# Side-chain swaps in a minibinder against an Fe-S protein

A valine sat at the heart of this binding site, on a helix of the target Fe-S protein with arginines nearby. The binder was a 64-residue helical miniprotein. All structures and outcomes here were computed, and none was tested experimentally.

Target sequence: MPDQIIKTPCVGLCSTVFGDRVCRGCKRFHHEIVNWNSYGEAEKRAVWLRLEQLLVQVMTAKLEVFDADKLRWQLTQRKIRFVANQSEYCWAYQLIARGARVITNVEAYGFVLLPEFRCWTLPDLRDAIDREFFLLSDAHYERYIAPSFLRDALGA

Starting binder: NSEIRKILEIELNITESILIFLYMKKEELEEEGDEEYEEIKKIIEKIIIFLKKIQKYLNKKLAQ

Folding the sequences together gives this model.
Amino acid sequence: MPDQIIKTPCVGLCSTVFGDRVCRGCKRFHHEIVNWNSYGEAEKRAVWLRLEQLLVQVMTAKLEVFDADKLRWQLTQRKIRFVANQSEYCWAYQLIARGARVITNVEAYGFVLLPEFRCWTLPDLRDAIDREFFLLSDAHYERYIAPSFLRDALGA
Amino acid sequence: NSEIRKILEIELNITESILIFLYMKKEELEEEGDEEYEEIKKIIEKIIIFLKKIQKYLNKKLAQ
């Protein structure tokens, strides 16, 4: 029986407690956080897949991973947690999230910034990625989730 | 000299690994509650300052 331990995306600080409909940390919808422990494997995997797809969309607009093995090795050596079966672009996000203040040569970590971002500091890039990931998740909530709550509230 | 460059690259790698760890611990302490852990955060910051000086030196040597 594979009751897989699908770990929560939560990073310890959840802003939806204060009324946000999207967590600023993990980017899950509020109802997904509240219902996480009642979700089965399929629901948890669907949430993880959506978060991966949104993040990859943001990351591929900013950088190119040219050496995923080096990137994975660097994360392991720095003991930065990452989800091994996600895209290497999600791995790059974890490295930037944790290492933006330290990294001086991104090529040593297996990626390069796309031309329009090469003059950006990594902390500024990290903040832009996080903001865009949040906005993309919030836009998905507004497009697909908010209408269903309005429909339910009005009755059918 | 390629042997000296390899040594400098190893030292830079170790320095950056420690710096990333220290920044992660500092962020964790800030999220938990800032007043109770203020003394530990000060110590971490002093170590970060020292290691950033070492990082700057190593990057300068590797740029030559």

The binder's first helix lay across target Val102 and reached Arg78, Arg98 and Arg101, while its second helix added hydrogen bonds. Each candidate was made from the best design so far, the working design, and compared with it.

## 1. N13D and K26L

Binder Asn13 hydrogen-bonded to target Arg78, and binder Lys26 sat near the like-charged target Arg101. The variant's predicted grip tightened. Asp13 formed a salt bridge with Arg78, while Leu26 made no steady contact. Gaining an attraction, shedding a repulsion or both may have helped. Both swaps were kept.

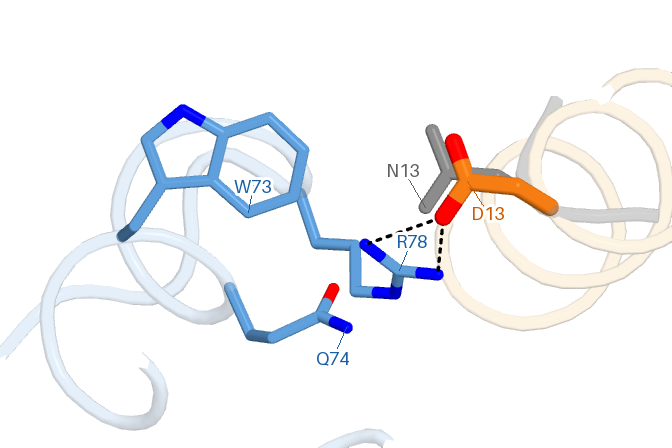
N13D beside target Trp73, Gln74 and Arg78, with the old side chain gray, the new one orange and the target's residues blue. Throughout, dashed lines are the polar contacts of just the one model drawn; the text goes by what most predictions agree on, which may be fewer bonds.

## 2. E27S and Q55F

Binder Glu27 formed a salt bridge with target Arg98, and binder Gln55 hydrogen-bonded to the target's Val102 backbone. In silico, these swaps lowered affinity. Ser27 lost touch with the target, and Phe55 merely rested against Val102. Binder Glu16, Ile20 and Lys52 also lost contacts, so the added nonpolar surface apparently could not repay the losses.

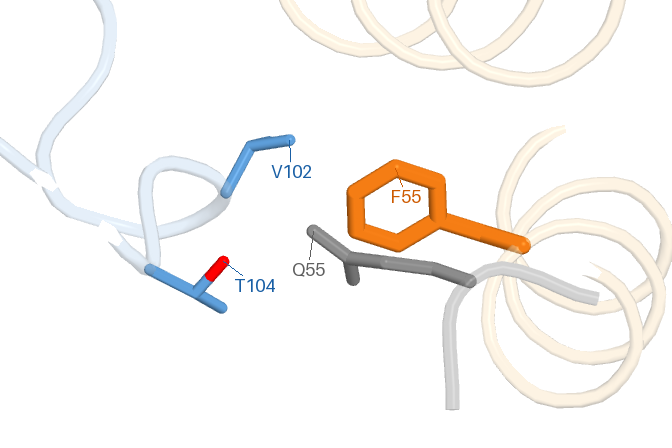
Q55F with target Val102 and Thr104.

## 3. E16N and Q55G

Binder Glu16 lay against target Val102 and hydrogen-bonded to Thr104 and Tyr109, while binder Gln55 held the Val102 backbone. Predicted affinity went down sharply, and no reliable pose emerged. Asparagine is shorter and uncharged, and glycine has no side chain and weakens helices, so either could have been responsible.

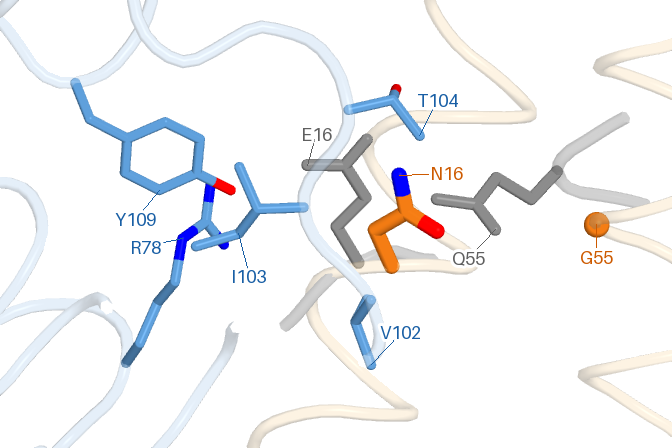
E16N and Q55G near target Val102, Thr104 and Tyr109.

## 4. I20E and Y23D

Binder Ile20 nestled among target Arg78, Ile80, Gly99 and Val102, and binder Tyr23 leaned on Arg101 and Val102. With both acids in place, modelled binding was far weaker than for the working design. The binder could not be placed confidently. Despite the nearby arginines, covering nonpolar surface with carboxylates was probably costly.

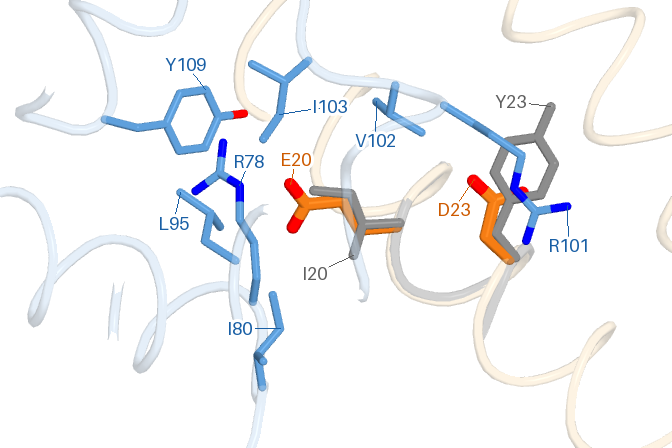
I20E and Y23D laid onto the earlier design's pose, near target Ile80, Arg101 and Val102.

## 5. D13Y and I20E

Binder Asp13 paired with target Arg78, and binder Ile20 occupied the pocket beside Val102. This variant was predicted to bind much less tightly and had no dependable pose. Glu20 was again a suspect, although tyrosine also removed the charge needed for the salt bridge.

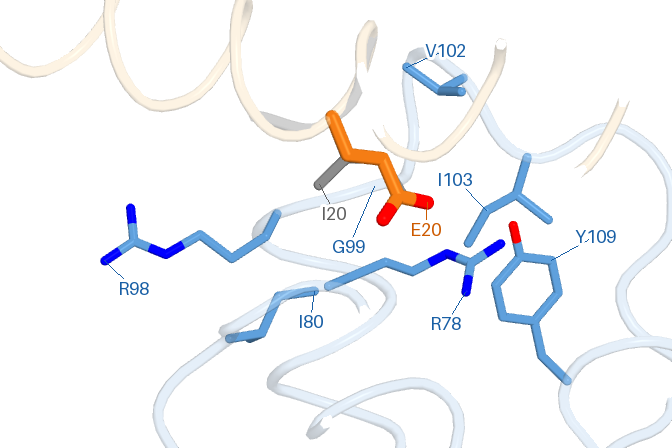
I20E laid onto the earlier design's pose, among target Arg78, Ile80 and Val102.

## 6. L19I and I20T

Binder Leu19 and Ile20 both touched target Val102, with Ile20 extending to Arg78, Ile80 and Gly99. The calculation suggested far poorer binding and left the pose uncertain. Threonine may have been too small and polar for the pocket, but the branching of Ile19 near its backbone could also have hurt.

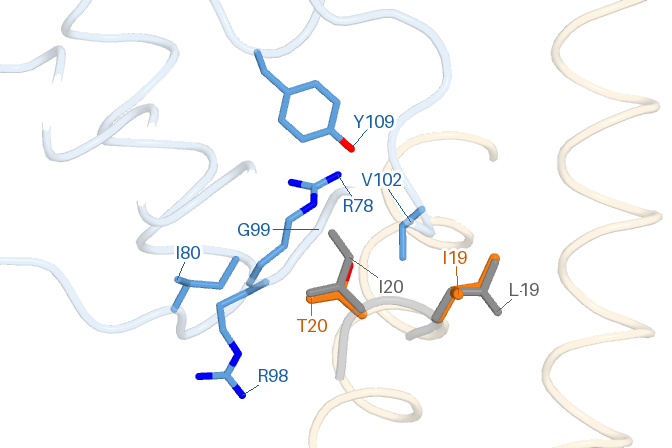
I20T and L19I with target Arg78, Ile80 and Val102.

## 7. L19I and M24K

Binder Leu19 rested on target Val102, and binder Met24 on target Arg98. The modelled grip loosened greatly, with no trustworthy pose. Lysine would bring positive charge up to an arginine, a plausible cause. Still, L19I featured in the previous collapse too and was never tested alone.

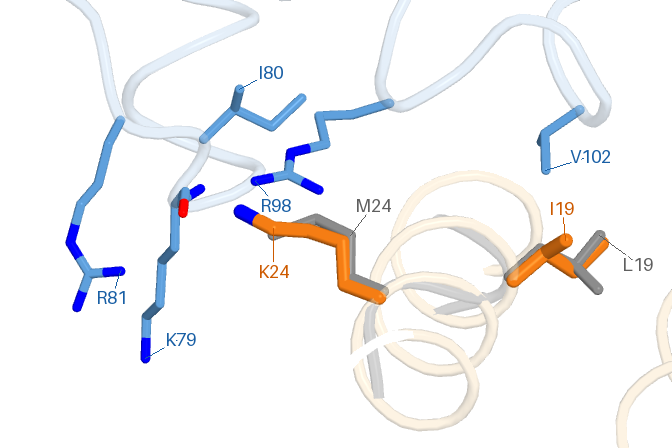
M24K and L19I laid onto the earlier design's pose, near target Ile80, Arg98 and Val102.

## 8. I20F

Binder Ile20 contacted target Arg78, Ile80, Gly99 and Val102. In silico, I20F raised affinity. Phe20 retained those neighbors and also reached Leu95, Ile103 and Tyr109, while binder Ser17 gained a hydrogen bond to Arg78. The ring likely filled nonpolar space that isoleucine had left empty. The swap joined the working design.

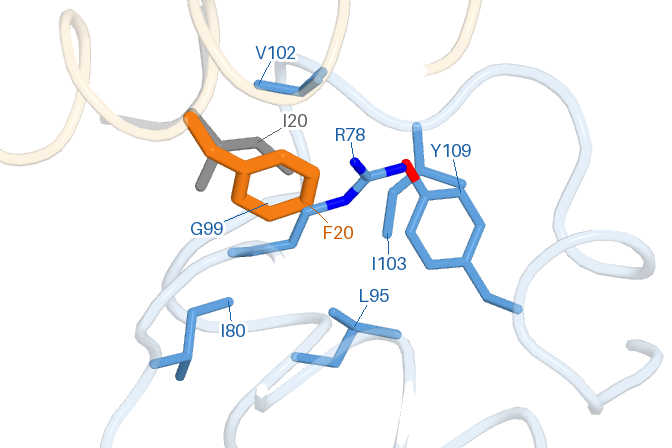
I20F among target Ile80, Leu95, Val102, Ile103 and Tyr109.

## 9. D13I and K52P

Binder Asp13 held target Arg78 through a salt bridge and a backbone hydrogen bond, and binder Lys52 bonded to the target's Arg101 backbone. Predicted affinity dropped steeply, and no convincing pose remained. Isoleucine cannot form a salt bridge, and proline probably distorted the second helix, so the blame could not be divided.

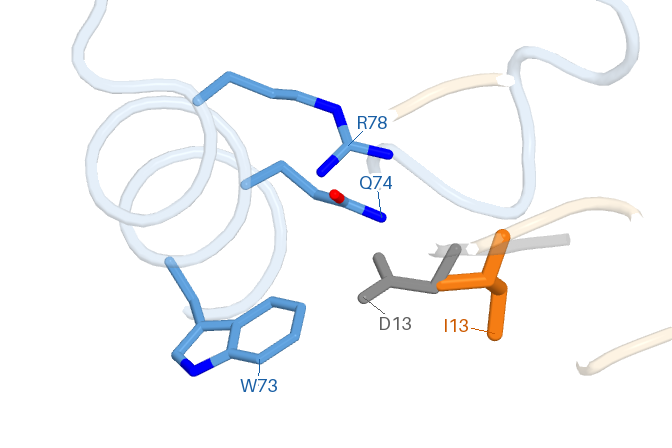
D13I beside target Trp73, Gln74 and Arg78.

## 10. F20N and Y23F

Binder Phe20 filled the pocket, and binder Tyr23 lay on target Arg101 and Val102. With these swaps, computed binding was much weaker and the pose unresolved. Putting a small amide in the pocket seemed a likelier cause than removing the tyrosine hydroxyl, though neither was isolated.

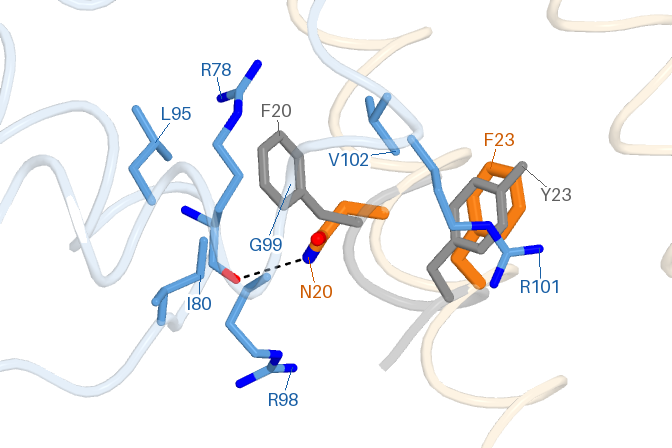
F20N and Y23F near target Ile80, Leu95, Arg101 and Val102.

## 11. S17Y

Binder Ser17 hydrogen-bonded to target Arg78. Taken alone, S17Y was expected to bind less tightly than the working design. Tyr17 lay against Gln77 and Arg78, and binder Gln55 picked up contact with Thr104, but Ser17's hydrogen bond and Asp13's backbone bond to Arg78 disappeared. The ring may have crowded that polar network.

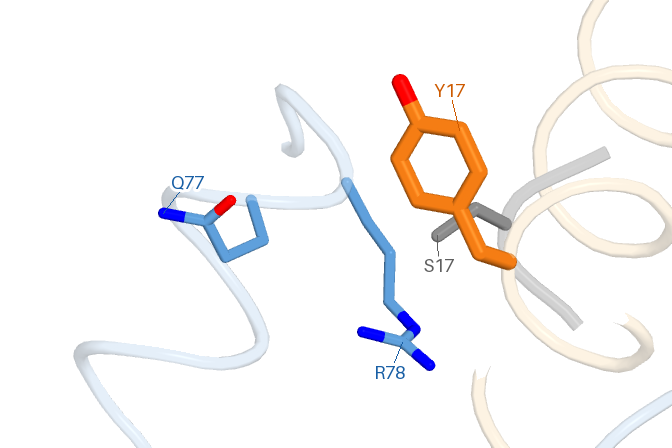
S17Y with target Gln77 and Arg78.

## 12. Q55H

Binder Gln55 hydrogen-bonded to the backbone of target Val102. Modelling Q55H suggested poorer binding. His55 touched Thr104 instead, without the bond. As with Phe55, a ring apparently could not stand in for glutamine's flexible amide.

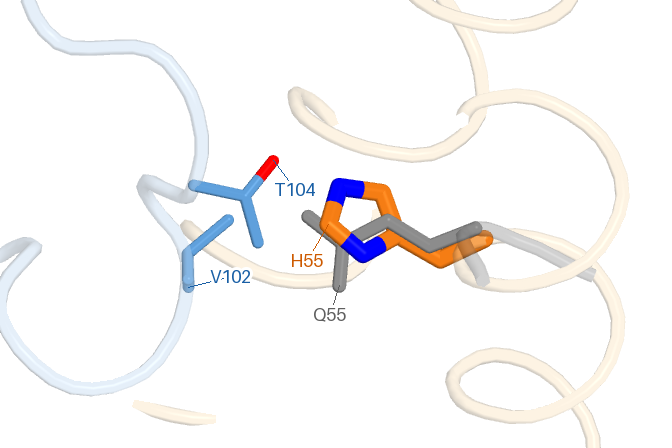
Q55H with target Val102 and Thr104.

## 13. E16R and L19M

Binder Glu16 by now formed a salt bridge with target Arg78, besides touching Val102 and bonding to Tyr109. Binder Leu19 also touched Val102. The predicted grip loosened drastically, and no clear pose was found. Reversing the charge beside Arg78 was the likelier culprit, with methionine's share unknown.

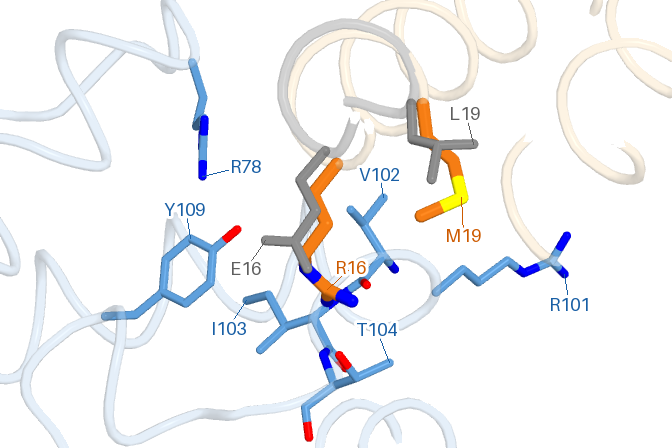
E16R and L19M laid onto the earlier design's pose, near target Arg78, Val102 and Tyr109.

## 14. E16Y

Binder Glu16 linked target Arg78, Val102 and Tyr109. In silico, this single swap lowered affinity severely and left no credible pose. Since shorter, positive and aromatic replacements had all accompanied large losses, glutamate's combination of reach and negative charge probably mattered.

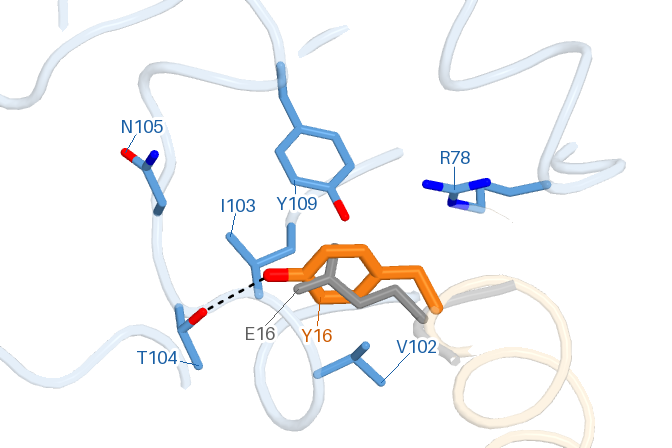
E16Y near target Arg78, Val102, Thr104 and Tyr109.

## 15. T15V and E27D

Binder Thr15 had no steady target contact, and binder Glu27 paired with target Arg98. Predicted affinity went up. The shorter Asp27 switched its salt bridge to Arg101, while Val15 stayed clear of the target. The new pairing may have had better geometry, or valine may have helped indirectly. Both swaps were carried forward.

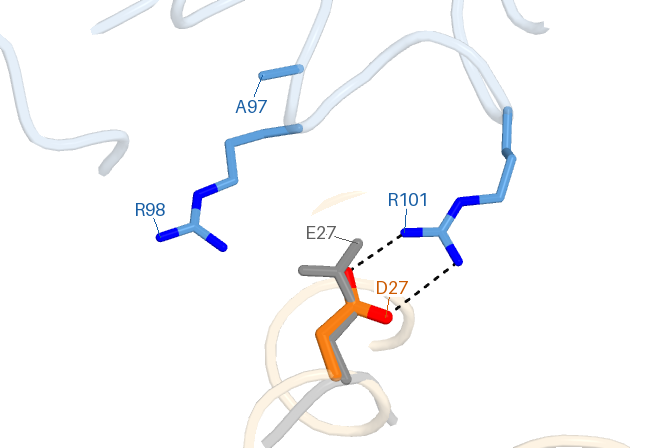
E27D with target Ala97, Arg98 and Arg101.

## 16. F20V

Binder Phe20 touched target Arg78, Ile80, Leu95, Arg98, Gly99, Val102, Ile103 and Tyr109. With valine in its place, modelled binding was weaker. Val20 reached only Arg78, Ile80 and Val102. Binder Met24 also lost Ile80, and Asp13 lost its backbone bond to Arg78. A small nonpolar residue preserved a pose but probably underfilled the pocket.

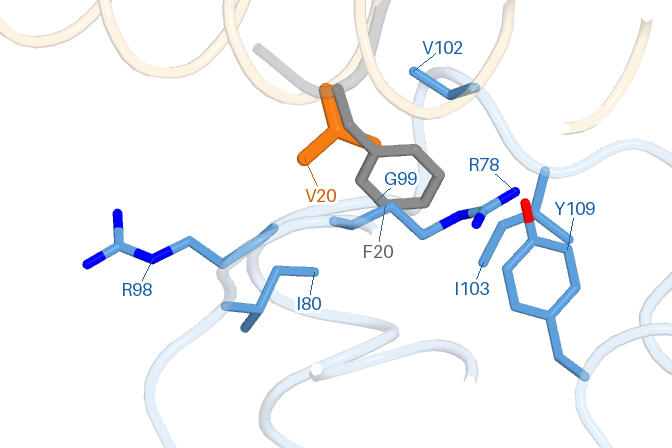
F20V among target Arg78, Ile80, Val102 and Tyr109.

## 17. E3M and Y37D

Neither binder Glu3 nor Tyr37 made steady contact with the target. The variant was predicted to bind about as tightly as the working design. Met3 and Asp37 also stayed off the interface, which likely explained the indifference. Neither was kept.

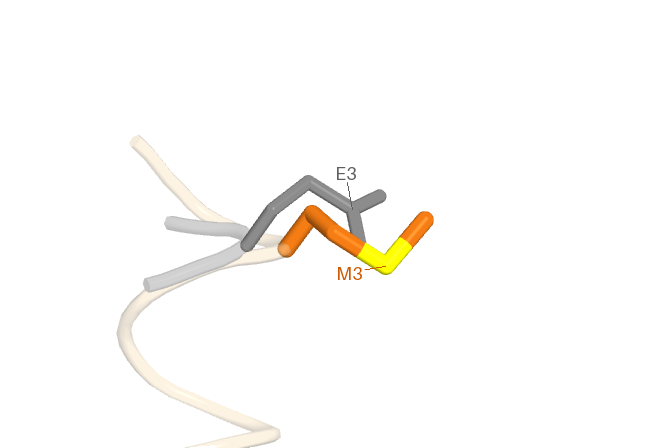
E3M, with no target residue close enough to be drawn.

## What this target wants from a binder

The best design was candidate 15, carrying N13D, T15V, I20F, K26L and E27D. It was predicted to bind far better than the start, with a confidently modelled interface.

Final binder: NSEIRKILEIELDIVESILFFLYMKLDELEEEGDEEYEEIKKIIEKIIIFLKKIQKYLNKKLAQ

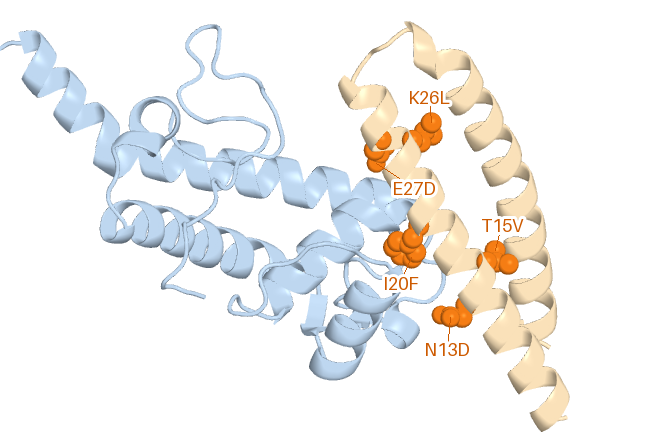
The whole final complex, with the target pale blue, the binder pale orange and side chains that differ from the start as orange spheres.

The predictions favor a large nonpolar anchor at binder position 20, where phenylalanine beat both isoleucine and valine. Binder Leu19, Tyr23 and Met24 surrounded it, covering target Val102, Arg101, Arg98 and Ile80, though none was varied alone.

Around that core, the predictions favor acids and hydrogen-bonding side chains. On the binder's first helix, that means Asp13 and a small Ser17 for target Arg78, Glu16 for Tyr109, and Asp27 for Arg101. On its second, Lys52 and Gln55 bonded to the target's backbone, and Asn59 to Thr104.

They argue against small or polar residues at position 20 and rings at 16, 17 or 55. With less certainty, since those swaps came in pairs, they also disfavor positive charge at 16, 24 or 26, losing the acid at 13 or 27, and glycine or proline in the second helix.